The target is a DNA-binding protein from Archaea.

Target sequence: MKIEELKPRDTVDYLKGTIVDKQSPRKVETRNGRTLEVATATLEDETGTIPFTLWGKSIEEVKVGDVVEIKDAFINEFQGEPQLTLGKRGSMKVV

Starting nanobody (both chains are numbered sequentially): QVQLVESGGGLVQAGGSLKVSCAASGRTISGFTLAWFRQAPGKEREFVSGILPSGITRYADSVKGRFTISRDNTKNTVSLQMDSLKPEDTAVYYCAAVTWVRGDMSTAEAYDYWGQGTQVTVSS

All structures and binding effects here are computed estimates that only experiments could confirm.

## Candidate 1: R102F

R102F replaced a CDR3 arginine that hydrogen-bonded to the backbone of target L6. It made for a far worse predicted binder, and the starting design remained the current lead. No reliable pose emerged, possibly because phenylalanine's side chain cannot donate a hydrogen bond.

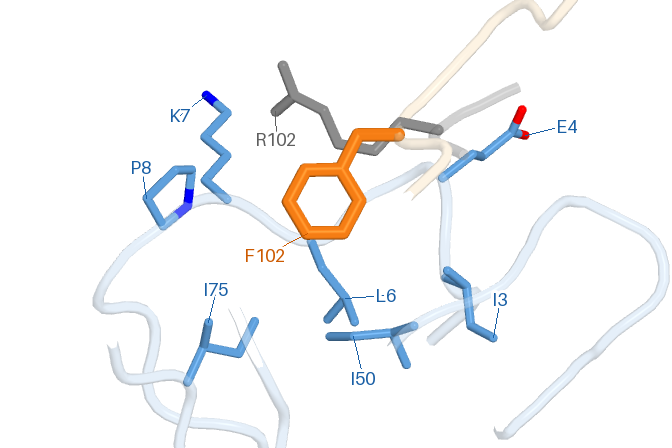
R102F near target E4, L6, K7 and P8, with the old side chain gray, the new one orange and target residues blue. The close-ups each come from a single predicted structure, whose polar contacts are dashed; the text goes by what most predictions agree on, which may be fewer bonds.

## Candidate 2: P53D

P53D changed a CDR2 proline resting against target T42 and T49. It was predicted to be highly detrimental to binding and was dropped. The complex could not be modelled confidently. Aspartate probably suited this spot poorly, replacing a rigid, nonpolar ring with negative charge near target D21 and E44.

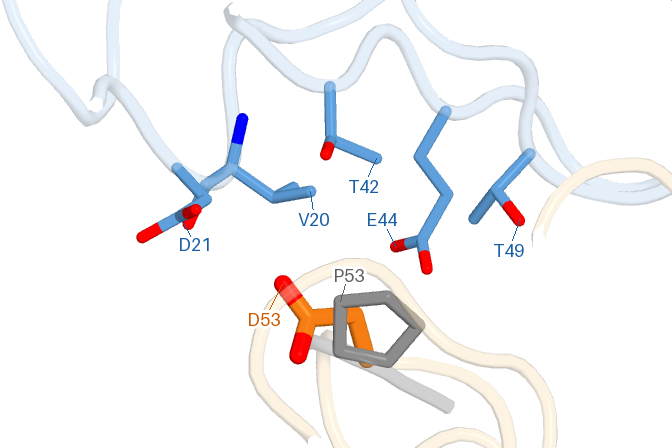
P53D with target V20, D21, T42, E44 and T49.

## Candidate 3: W100L

W100L shrank the CDR3 tryptophan that lay against target L6, K7, P8, I50, I75 and P82. The variant was predicted to bind far worse and was discarded. It had no dependable pose. Short, branched leucine may have fitted this largely hydrophobic patch badly.

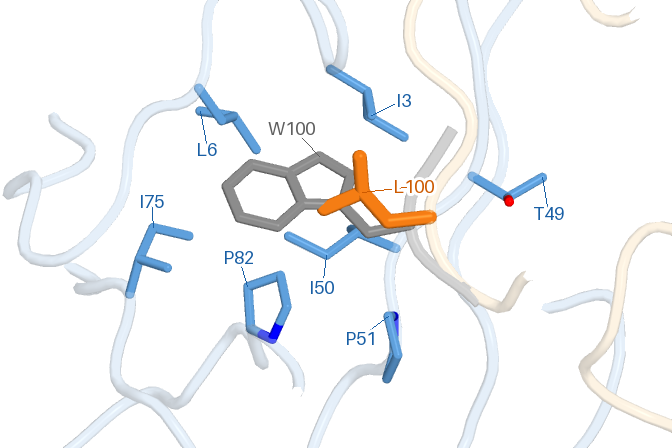
W100L among target L6, I50, I75 and P82.

## Candidate 4: T99D

T99D altered a CDR3 threonine that touched target P51 and hydrogen-bonded through its backbone to target T49. Set against the current lead, the variant was a far weaker predicted binder and was rejected. Its placement was uncertain, perhaps because aspartate brought charge against a nonpolar ring and close to acidic target E81.

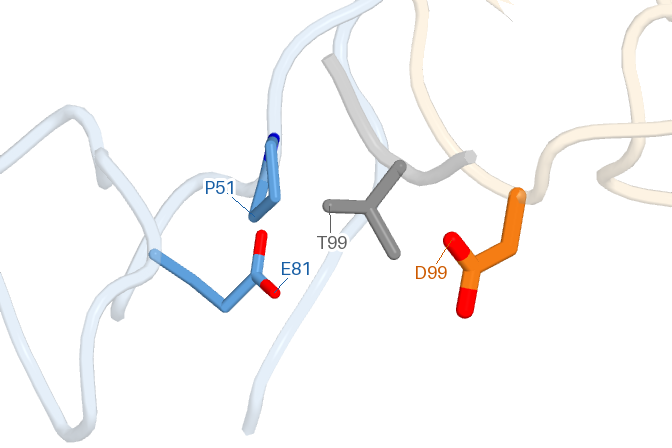
T99D beside target P51 and E81.

## Candidate 5: S30N and W100V

S30N replaced a CDR1 serine hydrogen-bonded to target D21, while W100V changed the CDR3 tryptophan on the hydrophobic patch. Together they made for a far worse predicted binder, and neither was kept. No convincing pose was found. Valine's short reach was a plausible cause, but this candidate could not separate the mutations.

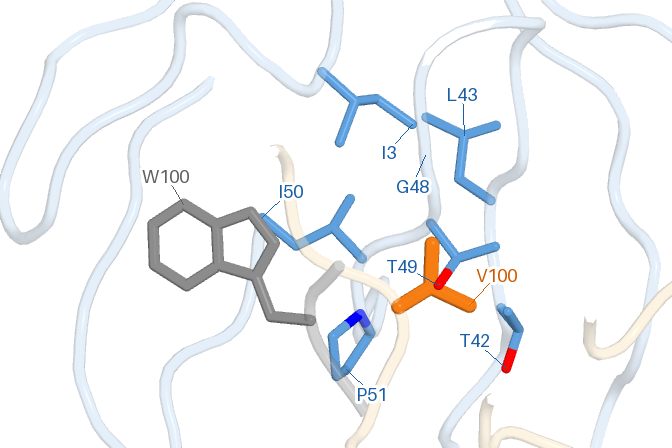
W100V laid onto the earlier design's pose, near target T49, I50 and P51.

## Candidate 6: I56K

I56K changed a CDR2 isoleucine that only grazed target E44. The mutation was predicted to benefit binding, and this candidate became the current lead. K56 formed a salt bridge with E44. The gain likely came from giving that acidic strand residue a flexible, positively charged partner.

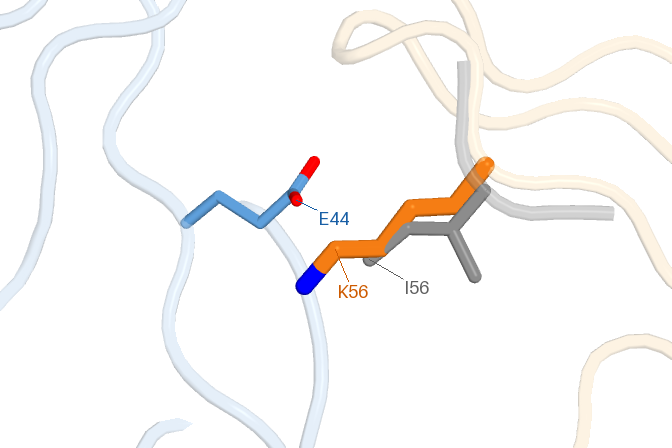
I56K beside target E44.

## Candidate 7: Y113I

Y113I removed a CDR3 tyrosine that hydrogen-bonded to target E81. The variant was predicted to bind worse and was set aside. I113 made no lasting target contact. Binder R102 also lost its packing on target E4, and binder G103 its backbone bond to target T47, suggesting that the branched side chain had unsettled the wider loop.

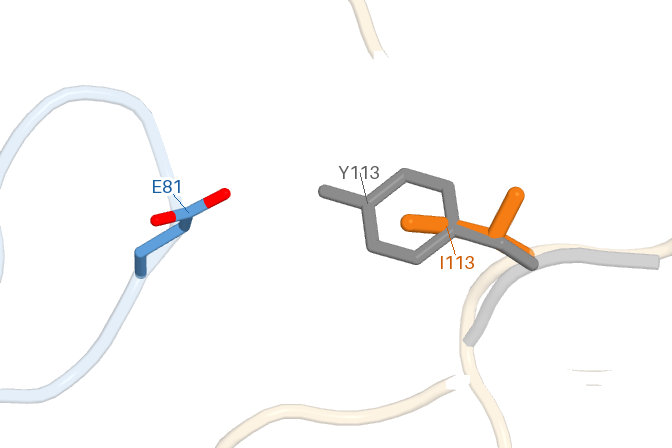
Y113I near target E81.

## Candidate 8: G31I

G31I added a side chain to a CDR1 glycine that skimmed target D21 and T42. Compared with the current lead, this was a far weaker predicted binder and was not kept. I31 packed against target Q23 and T40, and binder T99 against target E81. However, binder S30 and S54 lost their hydrogen bonds to target D21 and E44, and binder P53 left target T42. The bulk probably pushed CDR1 and CDR2 out of position.

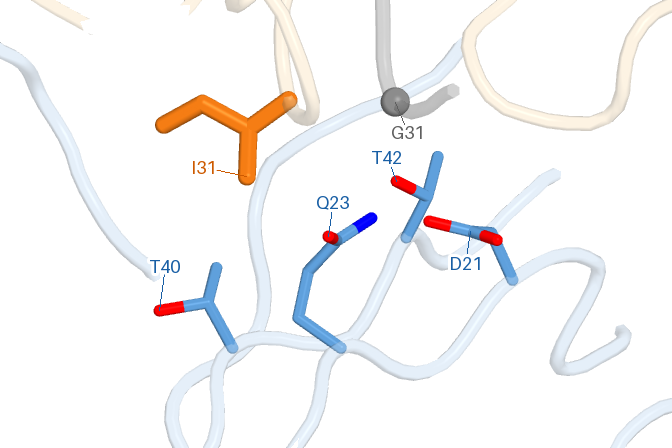
G31I with target D21, Q23, T40 and T42.

## Candidate 9: S54Q

S54Q lengthened a CDR2 serine that touched target V20 and hydrogen-bonded to target E44. It made for a much worse predicted binder and was dropped. The model gave no trustworthy pose. Glutamine can also form hydrogen bonds, but was probably too long for the space.

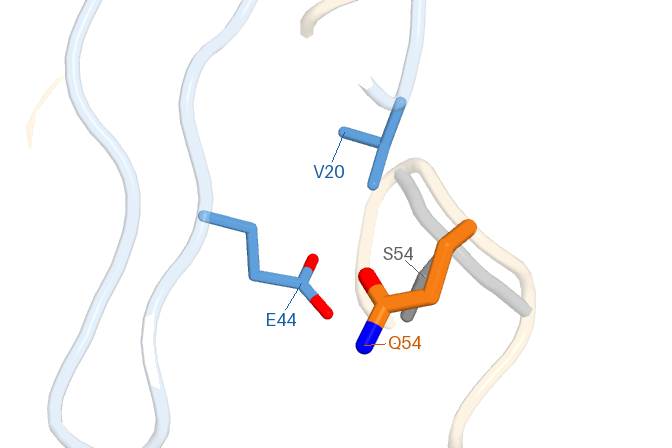
S54Q laid onto the earlier design's pose, beside target V20 and E44.

## Candidate 10: G31N and R102V

G31N replaced the CDR1 glycine close to target D21 and T42. R102V replaced the CDR3 arginine that lay against target E4 and bonded to the target L6 backbone. The pair was predicted to be highly detrimental and was rejected. The binder had no reliable placement. Crowding at position 31, loss of the arginine's hydrogen bond, or both could have been responsible.

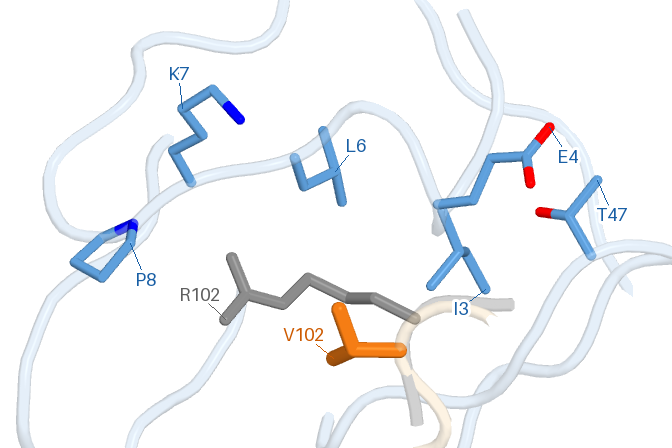
R102V laid onto the earlier design's pose, near target E4, L6, K7 and P8.

## Candidate 11: L52I

L52I swapped a CDR2 leucine, in marginal contact with target E44 and T49, for its isomer. The variant was predicted to bind about as well, so the current lead stayed. I52 still brushed E44. Binder R102 traded its contacts with target E4 and L6 for packing on target P8, and binder V101 lost its backbone bond to T49. The contacts did not explain why these losses cost so little.

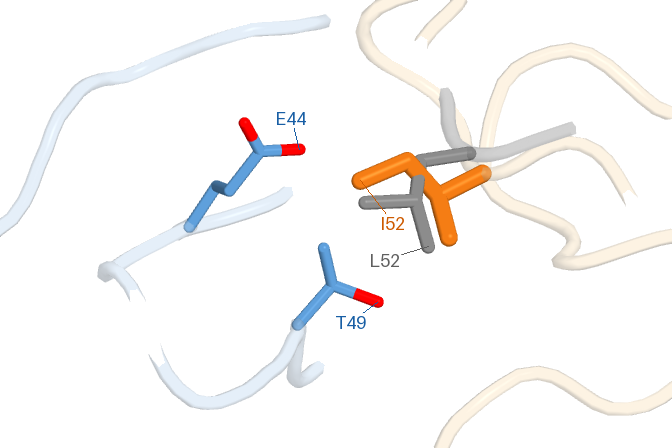
L52I near target E44 and T49.

## Candidate 12: V101L

V101L changed a CDR3 valine that paired backbone to backbone with target T49. The variant was a stronger predicted binder than the current lead and replaced it, carrying I56K along. L101 kept the pairing, and binder T99 regained its backbone bond to T49, although binder R102 lost contact with target E4. Leucine may have let the loop settle more closely along the target strand.

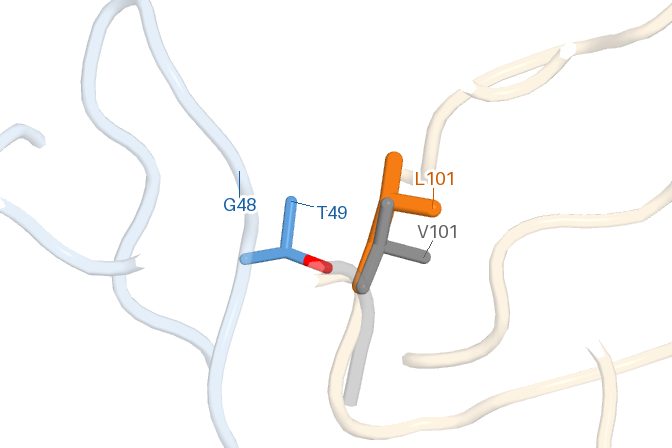
V101L beside target G48 and T49.

## Candidate 13: G103Y

G103Y put an aromatic ring on the CDR3 glycine whose backbone bonded to that of target T47. It made for a worse predicted binder and was discarded. Y103 held no steady contact with the target. The lost bond probably depended on glycine's small size or backbone freedom.

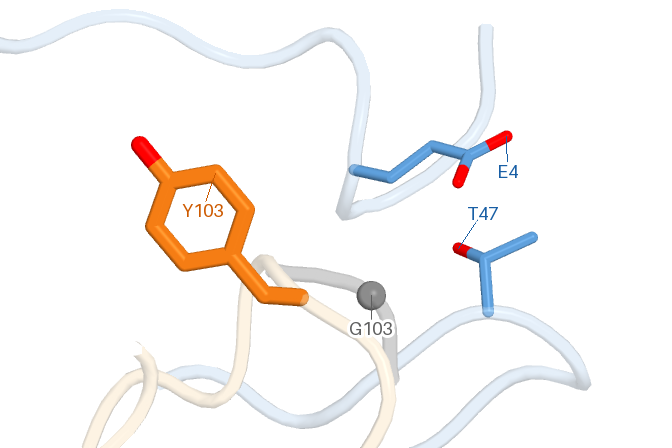
G103Y near target E4 and T47.

## Candidate 14: R58D and D104S

R58D in CDR2 and D104S in CDR3 changed residues with no persistent target contact. Together they were predicted to benefit binding, and both joined the current lead. Neither new residue engaged the target. Binder R102 regained its packing on target E4, while binder T99 lost a hydrogen bond to target E81 and binder Y113 stopped packing against it. These shifts did not clearly explain the gain, and neither mutation could be credited alone.

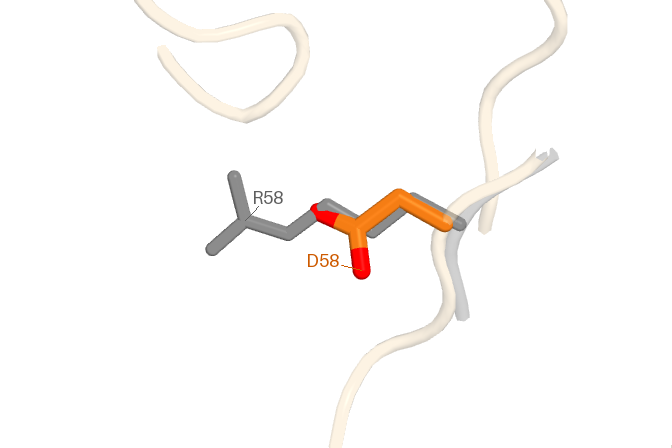
R58D, with no target residue close enough to draw.

## Candidate 15: L52F

L52F enlarged the CDR2 leucine that just reached target E44. The variant was predicted to bind far worse and was dropped. F52 packed against E44, and binder P53 picked up target V20, so the contacts alone did not explain the decline. Since isoleucine was tolerated, the larger ring may have crowded the carboxylate.

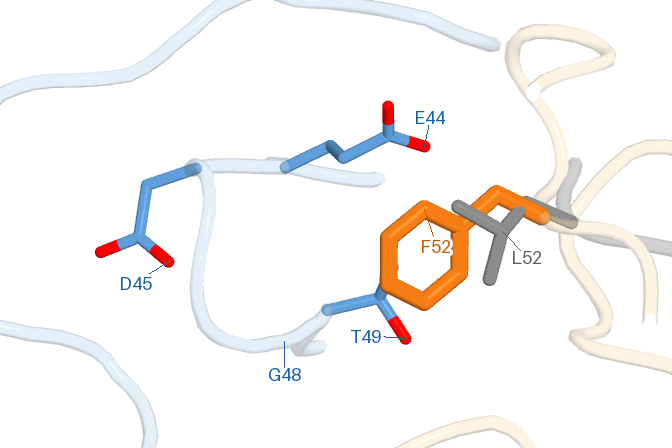
L52F with target E44, D45, G48 and T49.

## Candidate 16: W100M

W100M replaced the CDR3 tryptophan spanning target L6, K7, P8, I50, I75 and P82. Set against the current lead, it was a roughly equivalent predicted binder and was not adopted. M100 retained only I50 and P82. Binder R27 lost its packing on target E81, and binder T99 its backbone bond to target T49. Flexible, unbranched methionine may have fitted where leucine and valine could not, although those were tried before the current lead had gained its mutations.

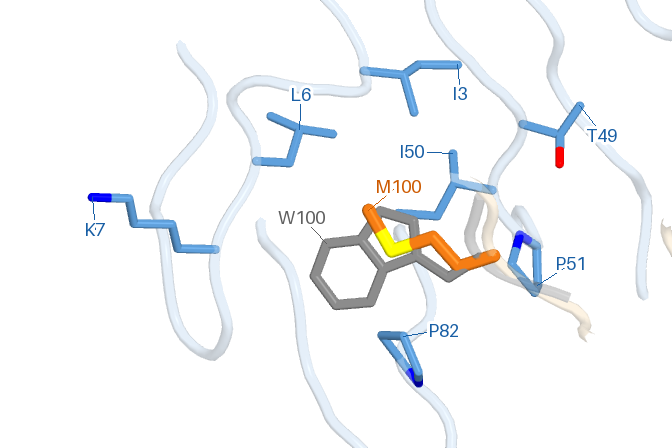
W100M among target L6, K7, I50 and P82.

## Candidate 17: S30N

S30N, this time alone, replaced the CDR1 serine bonded to target D21. It left predicted binding essentially unchanged, and the serine was retained. N30 made only glancing contact with D21, so the hydrogen bond appeared dispensable. This pointed to W100V as the likelier problem in candidate 5, though the backgrounds differed.

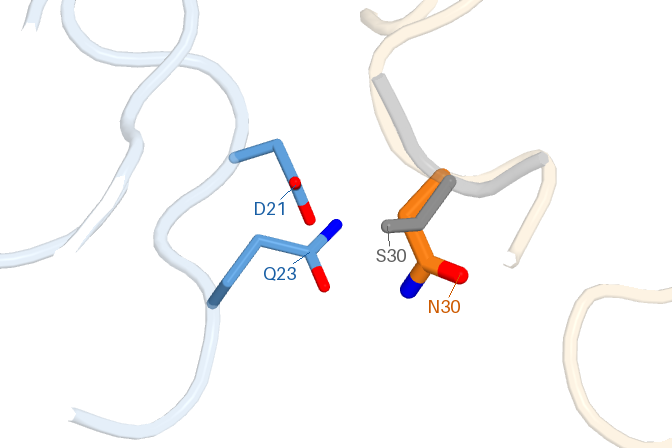
S30N near target D21 and Q23.

## Candidate 18: S106A

S106A removed the hydroxyl from a CDR3 serine that had no stable target contact. It was predicted to be neutral for binding and was not carried forward. A106 also stayed clear of the target, which probably explained the lack of effect.

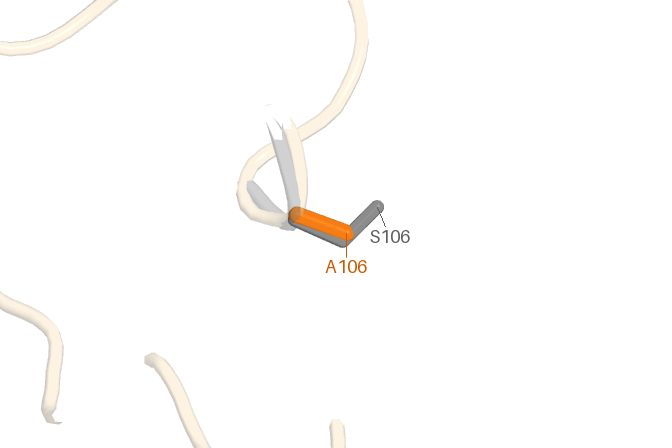
S106A, with no target residue near enough to show.

## Candidate 19: Y113E

Y113E replaced the CDR3 tyrosine bonded to target E81 with an acid. The variant was predicted to bind about as well, and the current lead stood. E113 made no sustained target contact. The tyrosine's bond therefore seemed optional in this background, and the cost of Y113I more likely reflected its wider disturbance of CDR3.

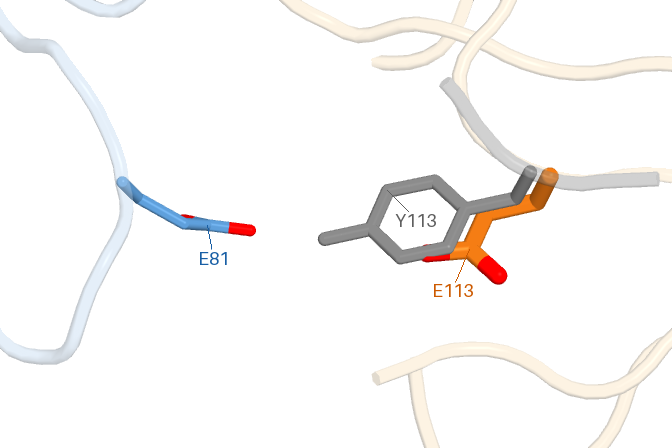
Y113E near target E81.

## Final design

The best design was candidate 14, carrying I56K, R58D, V101L and D104S. It was predicted to bind far better than the starting nanobody, with a confidently modelled interface.

Final sequence: QVQLVESGGGLVQAGGSLKVSCAASGRTISGFTLAWFRQAPGKEREFVSGILPSGKTDYADSVKGRFTISRDNTKNTVSLQMDSLKPEDTAVYYCAAVTWLRGSMSTAEAYDYWGQGTQVTVSS

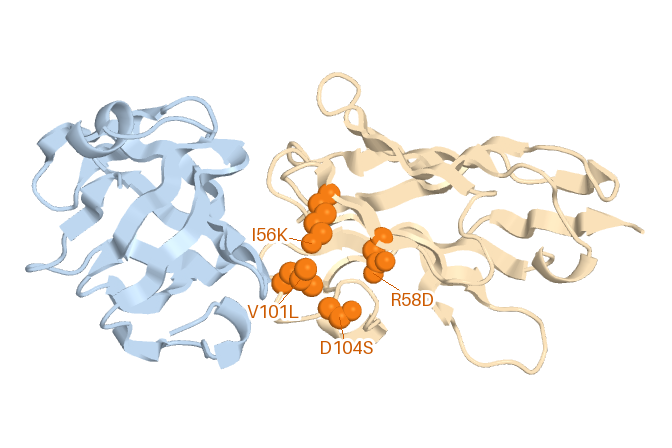
The final complex, with the target pale blue, the binder pale orange and side chains that differ from the start as orange spheres.

## What the target wants

The predictions favored a CDR3 running along the target backbone, with binder T99 and L101 bonded to target T49 and binder G103 to target T47. Position 100 needed a large or long, flexible hydrophobic side chain, tryptophan or methionine, on the patch around target I50 and P82. Arginine was preferred at 102, reaching target E4 and the L6 backbone.

In CDR2, they favored compact P53 against target T42 and T49, small polar S54 by target V20 and E44, and an aliphatic residue at 52. Lysine at 56 helped, although its salt bridge to target E44 was not among the final design's main contacts. Binder R27 formed a salt bridge with target E81 and binder T28 touched target Q23, but neither was varied. The hydrogen bonds from binder S30 and Y113 appeared replaceable.

The predictions argued against bulk at binder positions 31, 52, 54 and 103, aspartate at 53 or 99, nonpolar replacements at 102, leucine or valine at 100, and isoleucine at 113. New packing alone did not ensure better predicted binding.